# Redesigning a minibinder against a bacterial alkylhydroperoxidase

The target was alkylhydroperoxidase from Bacteria, possibly only one domain of it.

Target sequence: MTDISRLHDELVDRVLGSGGTAPLPMRRAAYEATGLDEPLQSLVDKVARHADLVSDGDFDAARAQGLSEDQIFEIVVCAAIGQADREYTGALAALAAATGETGGSR

Starting minibinder, the first template: SKEKALKILENMEKIEKKKYSEELKGSDLPEEEKQALLDFLSSFFSHLRAVFRSFPSPKAIMRFLRRFPGFDEAEELEKAQ

Predicted starting complex, target first:
């Protein structure tokens, strides 16, 4: 029987887990959108909240810290899936509230 | 090359959503929860698409995408177009 949490967790583990060139603590902090030093924290915040506004300057600042292109891309992917996960968790919470209120009013 | 990467990403999203939909057909979960999971995929790929637009290295993008199991299929679909 397919567990919806298992499907979600497997994708997150694929992104956050093995094979990365960026350190795992850094990737995890990017996923959570907290705990990174500048300029990475500002980059991650923008990817999570305003991805359309990310610019060359944001990536240049990260490169100036000595991170490779592969490391930077891994970090922004973690930030992206972290934000998608927070949206998903919020959607599940809204469904639980709506289902309870709808069912209760019958 | 960014255009090719974006098309491959679009194909990967379709492939992944199709796989999730097939697995979810066997589930007794509410349809709204199944839809929320599919929307999670859409959000993830939407954020990636926005980042691809400004990210300076198509080669780094492609190295990452090759690590996903659906990449070969997605690349073949792009070539067929």
């Amino acid at each position: 029987m397919t567990d919806i949490s298992r499907l979600h967790d497997e994708l997150v583990d694929r992104v956050l887990g093995s094979g990365g060139t960026a350190p795992l603590p850094m990737r995890r902090a990017a996923y959570e959108a907290t705990g990174l030093d500048e300029p990475l924290q500002s980059l991650v915040d923008k990817v999570a909240r305003h991805a359309d506004l990310v610019s060359d300057g944001d990536f240049d600042a990260a490169r100036a810290q000595g991170l490779s292109e592969d490391q930077i891309f891994e970090i922004v992917v973690c930030a992206a899936i972290g934000q998608a996960d927070r949206e998903y968790t919020g959607a599940l919470a809204a469904l639980a509230a709506a289902t309870g209120e709808t069912g209760g009013s019958r | 090359s960014k255009e090719k990467a974006l098309k491959i990403l679009e194909n990967m999203e379709k492939i992944e959503k199709k796989k999730y939909s097939e697995e979810l057909k066997g589930s007794d979960l509410p349809e709204e929860e199944k839809q929320a999971l599919l929307d999670f995929l859409s959000s993830f790929f939407s954020h990636l698409r926005a980042v691809f637009r400004s990210f300076p290295s198509p080669k780094a993008i492609m190295r990452f995408l090759r690590r996903f199991p659906g990449f070969d299929e997605a690349e073949e679909l792009e070539k067929a177009q």

All structures and all effects on binding below were computed from modelled interfaces; none was measured by experiment.

## L41->H with F64->L

This mutant changed two binder residues, L41 in helix 2 and F64 in helix 3. The interaction between the target and the L41->H, F64->L variant was predicted to suffer. In the template, L41 only grazed the target's L11, and H41 made no lasting contact. L64 still lay against the target's F73, E74 and V77, as F64 had. One plausible reason is that leucine filled this site without an aromatic ring, though the pair was not separated. The template stayed as it was.

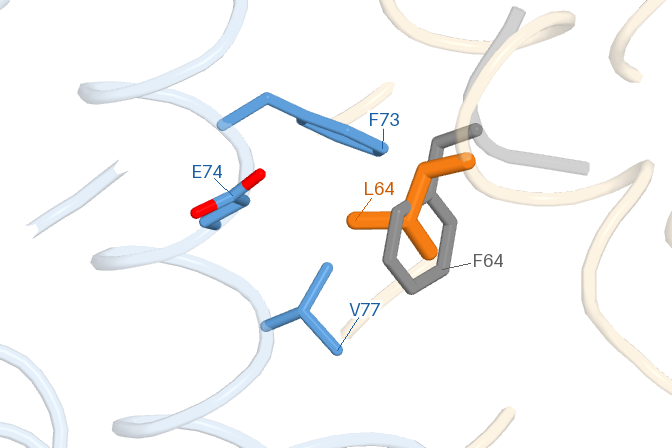
The F64->L mutation beside target residues F73, E74 and V77, with the old side chain in gray, the new one in orange and the target's residues in blue. Only one of the repeated predictions is pictured each time, with dashes for its possible hydrogen bonds; the text goes by what most predictions agree on, which may be fewer bonds.

## H47->R with F52->S

Both mutations fell in binder helix 2. Comment attached to H47->R, F52->S: seems to help binding, by prediction. H47 had hydrogen-bonded to the backbone of the target's A48 and touched A48 and A80. R47 bonded to the backbones of V47 and A48, reached A51, A80 and Q83, and formed a salt bridge with the target's E87. F52 had packed against the target's F73, which S52 hardly met. The added charge pairing may have contributed, but the two mutations came together. This mutant became the template, with R47 and S52.

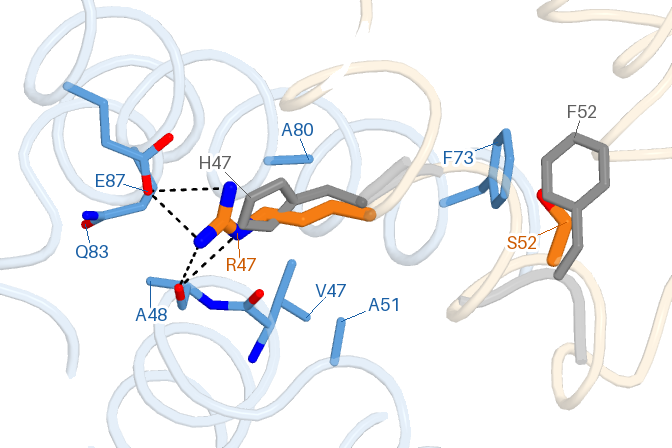
The H47->R and F52->S mutations beside target residues V47, A48, A51, F73, A80, Q83 and E87.

## V51->W with F64->Y

V51 sat in helix 2 of the binder and F64 in helix 3. Annotation // V51->W, F64->Y // probably a worse binder, as modelled. V51 had nestled against the target's V47, F59 and V76; W51 kept V76 but otherwise moved to L43, V54 and F73. Y64 held the same three neighbors as F64: the target's F73, E74 and V77. Tryptophan's bulk may have been too much for a site that held valine, although Y64 could also have contributed. The template was kept.

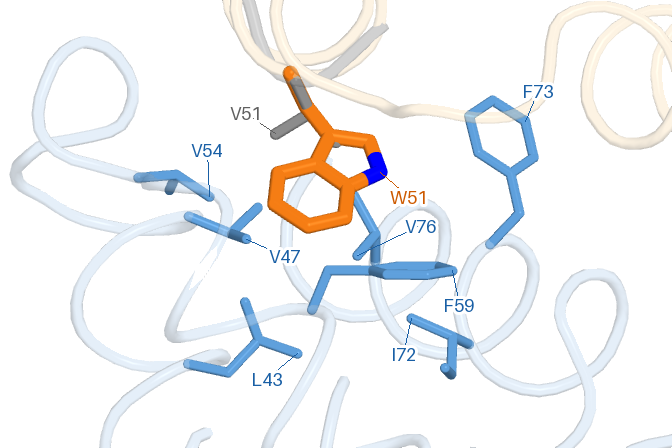
The V51->W mutation beside target residues L43, V47, V54, F59, I72, F73 and V76.

## F44->Y with F55->L

F44 lay in helix 2 of the binder, F55 in the loop after it. The F44->Y, F55->L change was predicted to hurt binding. Y44 kept F44's contacts with the target's V77, A80 and I81 and added L11. L55 retained F59 and F73 but gave up E69 and I72, and the neighboring S57 no longer packed against E69. Tyrosine's hydroxyl may have been unwelcome among these apolar side chains, but the shared result cannot be assigned to either mutation. The template did not change.

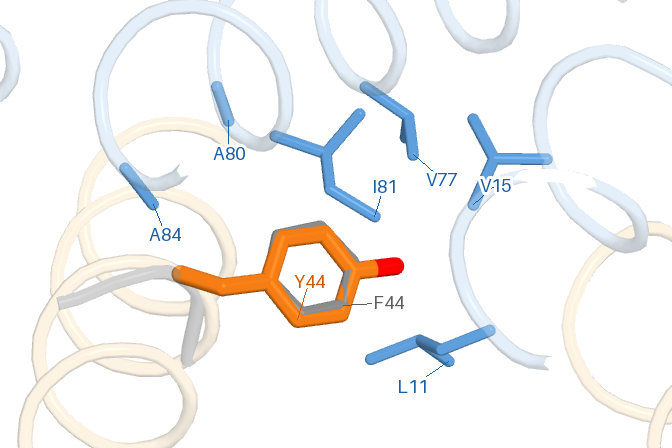
The F44->Y mutation beside target residues L11, V15, V77, A80, I81 and A84.

## A36->P with I61->F

This mutant altered A36 in binder helix 2 and I61 in helix 3. The effect of A36->P, I61->F on binding was detrimental in the prediction. A36 had rested on the target's Y88; P36 did so too and also met A91. F61 stayed against the target's F73, just as I61 had. No contact loss at either site explained the decline. Proline fits poorly within a helix, so strain in the binder itself was a possible cause. The template carried on with A36 and I61.

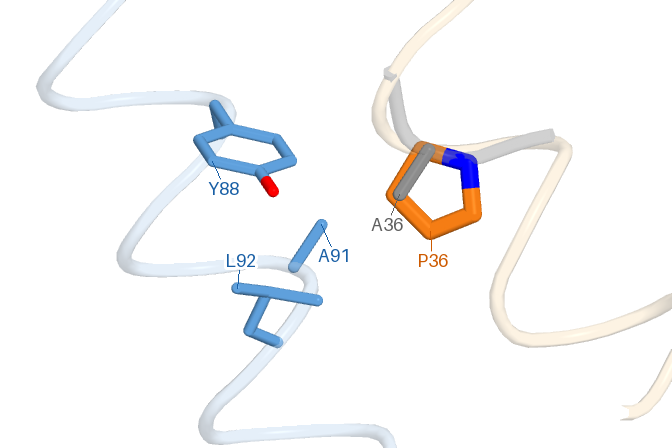
The A36->P mutation beside target residues Y88, A91 and L92.

## E33->D with R47->T

Both mutations were in helix 2 of the binder. The interaction between the target and the E33->D, R47->T variant was predicted to be unaffected. E33 had lightly brushed the target's I4, L92 and L95, whereas D33 formed a salt bridge with R106. T47 gave up R47's backbone hydrogen bonds and its salt bridge with the target's E87, leaving packing on V47 and A80. The ionic contact gained at one site may have offset the one lost at the other. The template kept E33 and R47.

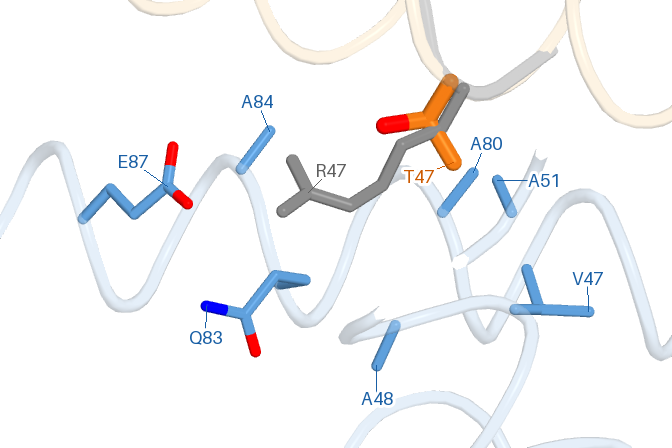
The R47->T mutation beside target residues V47, A48, A51, A80, Q83, A84 and E87.

## L48->V with F55->M

L48 belonged to binder helix 2 and F55 to the following loop. Comment attached to L48->V, F55->M: seems not to matter for binding, according to the model. L48 had packed on the target's F73; V48 turned to V77 instead. M55 preserved F55's contacts with the target's F59, E69 and F73, losing only I72. Both replacements were apolar, which may be why the interface tolerated them together. With no predicted gain, the template remained.

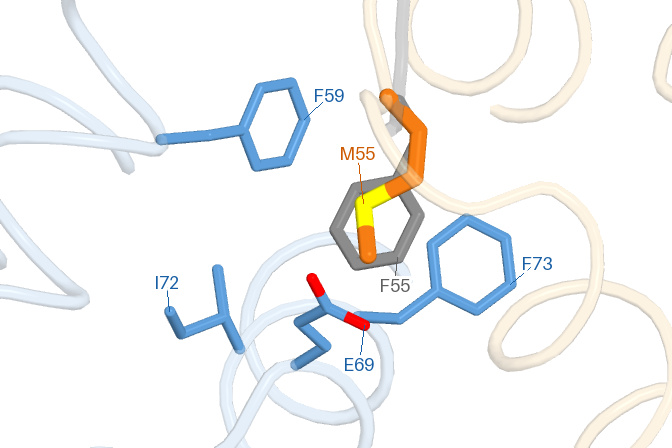
The F55->M mutation beside target residues F59, E69, I72 and F73.

## R47->H with R67->K

One mutation restored the starting residue in helix 2; the other swapped one basic residue for another in helix 3. Annotation // R47->H, R67->K // probably a neutral change, by prediction. H47 recovered its hydrogen bond to the backbone of the target's A48 and its packing on A48 and A80, but lost R47's salt bridge with E87. R67 had barely met the target in this template model; K67 made a hydrogen bond from its own backbone to the target's R14. R47's extra contacts therefore did not prove decisive here, though K67 may have masked a cost. The template stood.

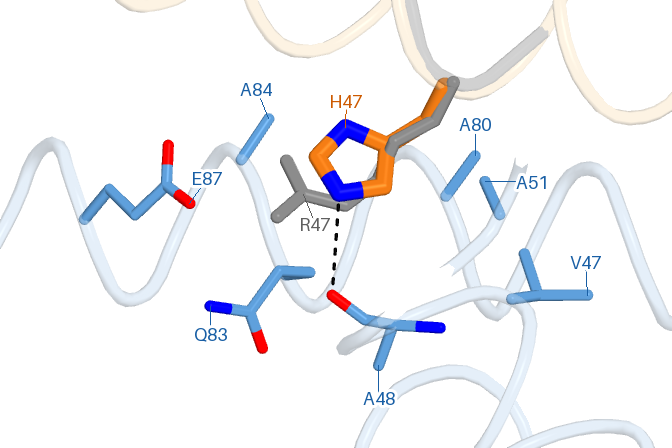
The R47->H mutation beside target residues V47, A48, A51, A80, Q83, A84 and E87.

## A36->L with I61->W

The same two binder positions, in helices 2 and 3, now received larger side chains. The A36->L, I61->W change was expected to hurt binding. L36 kept the target's Y88 and added A91 and L92, while W61 remained on F73. Nearby, S57 lost both its hydrogen bond to the target's E69 and its packing there. Added bulk may have disturbed the fit despite the extra apolar contact, but the model did not show which mutation was responsible. The template again kept A36 and I61.

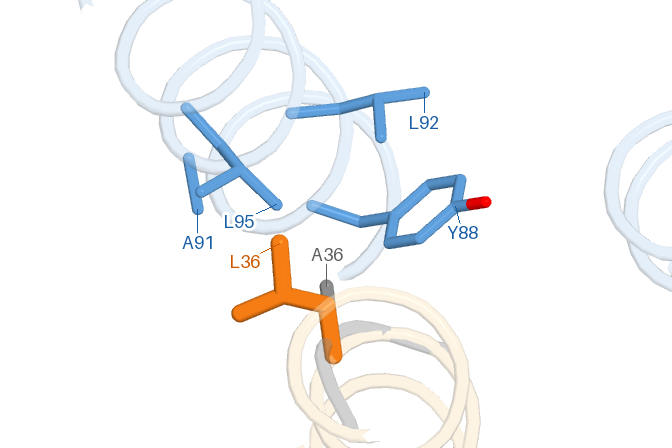
The A36->L mutation beside target residues Y88, A91, L92 and L95.

## E33->D with R63->E

E33 was in binder helix 2 and R63 in helix 3. The effect of E33->D, R63->E on binding was neutral as computed. D33 touched the target's I4 and L95 only lightly, much as E33 had. R63 had formed a salt bridge with the target's D70, and E63, now carrying the same charge as D70, made no lasting contact. That salt bridge was apparently worth little in the model, or its loss was offset elsewhere. The template was retained.

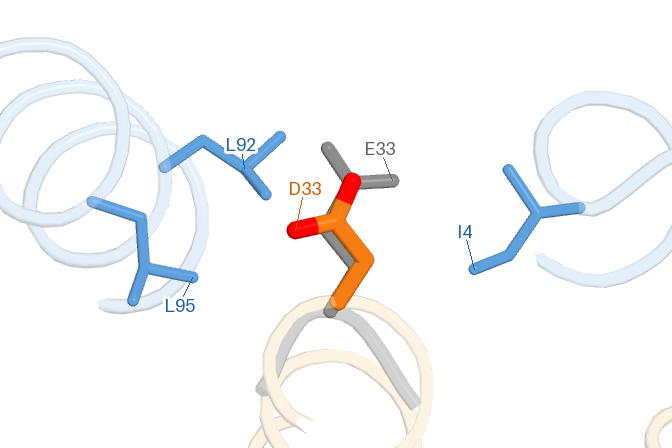
The E33->D mutation beside target residues I4, L92 and L95.

## E32->N with F55->L

This mutant paired E32 in binder helix 2 with F55 in the loop beyond it. The interaction between the target and the E32->N, F55->L variant was predicted to suffer. N32 stayed against the target's L95, as E32 had, but no longer carried a charge. L55 kept F59 and F73 while losing E69 and I72, and S57 lost its packing on E69. The contacts did not settle the cause, since M55 had also lost I72 in a neutral pair. The template kept E32 and F55.

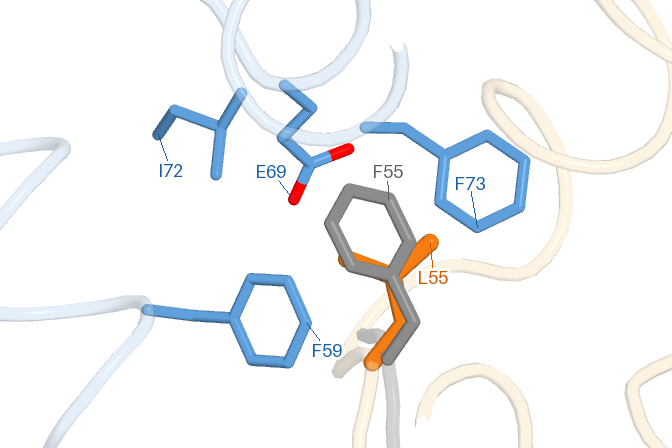
The F55->L mutation beside target residues F59, E69, I72 and F73.

## A5->I with S27->E

A5 was in binder helix 1 and S27 in the loop before helix 2. Comment attached to A5->I, S27->E: seems to help binding, by prediction. Neither original residue held the target, and I5 did not either. E27 packed on the target's D3, although the two negative charges would be expected to repel. The contacts therefore left the improvement unexplained. This mutant became the template, adding I5 and E27 to R47 and S52.

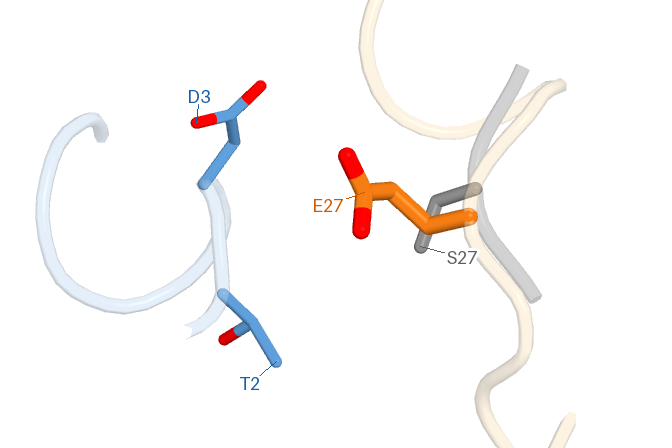
The S27->E mutation beside target residues T2 and D3.

## S54->T with P56->V

S54 closed binder helix 2, and P56 followed in the loop. Annotation // S54->T, P56->V // probably a neutral change, as modelled. S54 had hydrogen-bonded to the backbone of the target's V54; T54 packed on S55 and F59 instead. P56 had rested on the target's F59, while V56 made only slight contact with D56, R63 and E69. New packing by T54 may have compensated for the lost hydrogen bond. The template was unchanged.

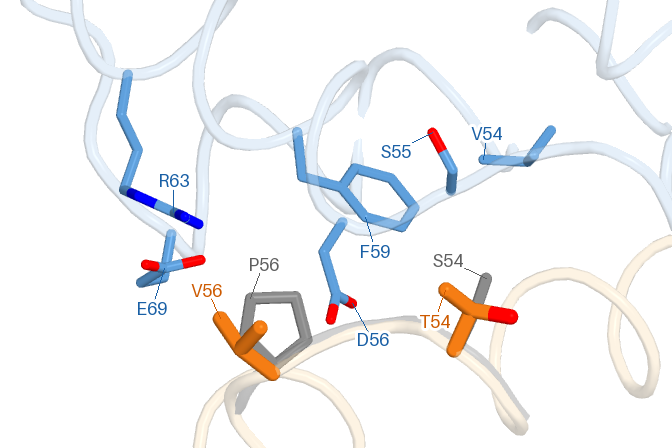
The S54->T and P56->V mutations beside target residues V54, S55, D56, F59, R63 and E69.

## F55->G with F68->M

Both mutations were in binder loops. The F55->G, F68->M change was predicted to be neutral for binding. F55 had packed on the target's F59, E69, I72 and F73; G55, with no side chain to offer, made a backbone hydrogen bond to the target's R63. M68 shifted from L11 to V15. Other contacts, including P56 newly packing on the target's F73, may have made up for the missing ring. The template kept both phenylalanines.

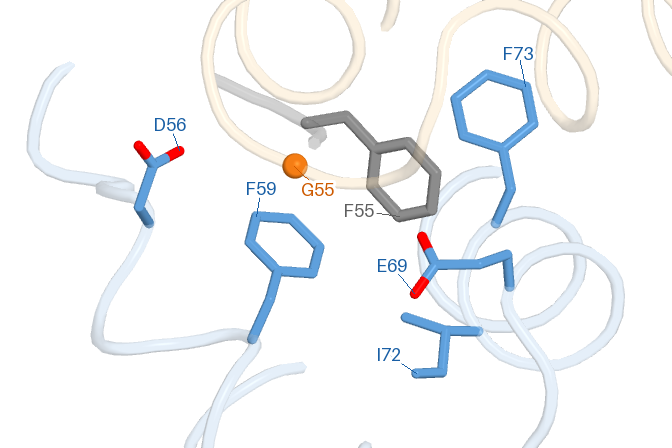
The F55->G mutation beside target residues D56, F59, E69, I72 and F73.

## A50->Y with R67->L

A50 lay in binder helix 2 and R67 in helix 3. The effect of A50->Y, R67->L on binding was neutral in the prediction. Y50 touched the target's A51 and D52, exactly the residues A50 had touched. R67 had hydrogen-bonded to the backbone of S18 and formed a salt bridge with the target's E74, whereas L67 found no steady partner. The uncharged leucine could not replace that salt bridge, yet the pair showed no net cost. The template remained.

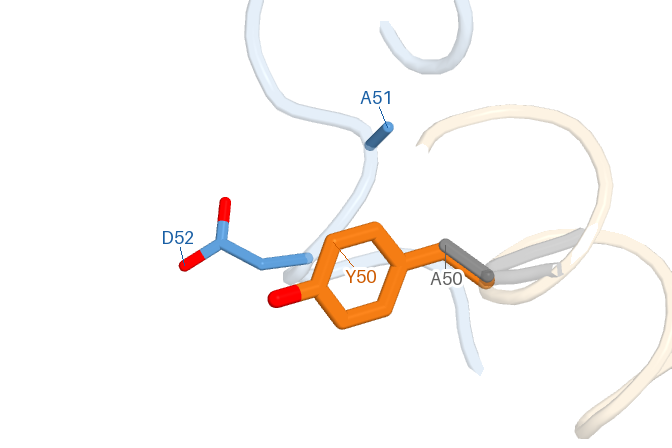
The A50->Y mutation beside target residues A51 and D52.

## F44->M with F64->M

Here methionine replaced a phenylalanine in binder helix 2 and another in helix 3. The interaction between the target and the F44->M, F64->M variant was predicted to be unaffected. M44 kept the target's L11 and I81 but lost V77 and A80. M64 kept F73, E74 and V77 and gained V15. Methionine's flexible, apolar side chain may have suited both sites well enough. The template kept F44 and F64.

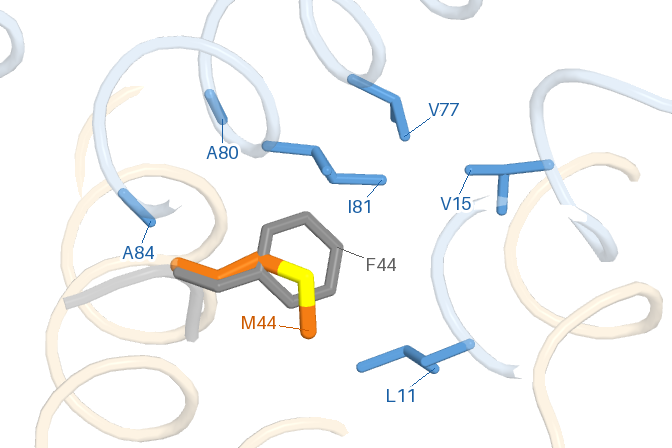
The F44->M mutation beside target residues L11, V15, V77, A80, I81 and A84.

## The final design

The best design overall was the template carrying A5->I, S27->E, H47->R and F52->S, predicted to bind far better than the starting minibinder.

Final sequence: SKEKILKILENMEKIEKKKYSEELKGEDLPEEEKQALLDFLSSFFSRLRAVSRSFPSPKAIMRFLRRFPGFDEAEELEKAQ

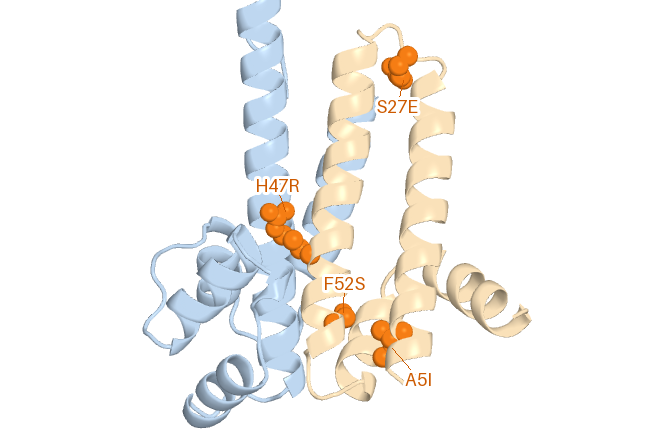
The whole final complex, with the target in pale blue, the binder in pale orange and the side chains that differ from the start as orange spheres.

## What this target wants from a binder

The predictions favor an apolar core from binder L37, F40, F44 and F64, set against the target's L11, V77, I81 and Y88. At 44 and 64, methionine was tolerated when both changed together; tyrosine at either site, and leucine at 64, appeared only in losing pairs. Small A36 and modest V51 also look worth keeping, since every larger replacement tried there belonged to a worse mutant. At 55, leucine lost twice in pairs, yet methionine and glycine passed, so no simple size rule holds.

Basic residues at 47, 63 and 67 can pair with the target's E87, D70 and E74, but paired mutants lacking one of these salt bridges came out neutral. They are reasonable choices rather than proven necessities. R47 with S52, and I5 with E27, are best kept as pairs, because their separate contributions remain unknown. The predictions advise against proline or added bulk at 36 and tryptophan at 51, with the caution that each was tested alongside another mutation.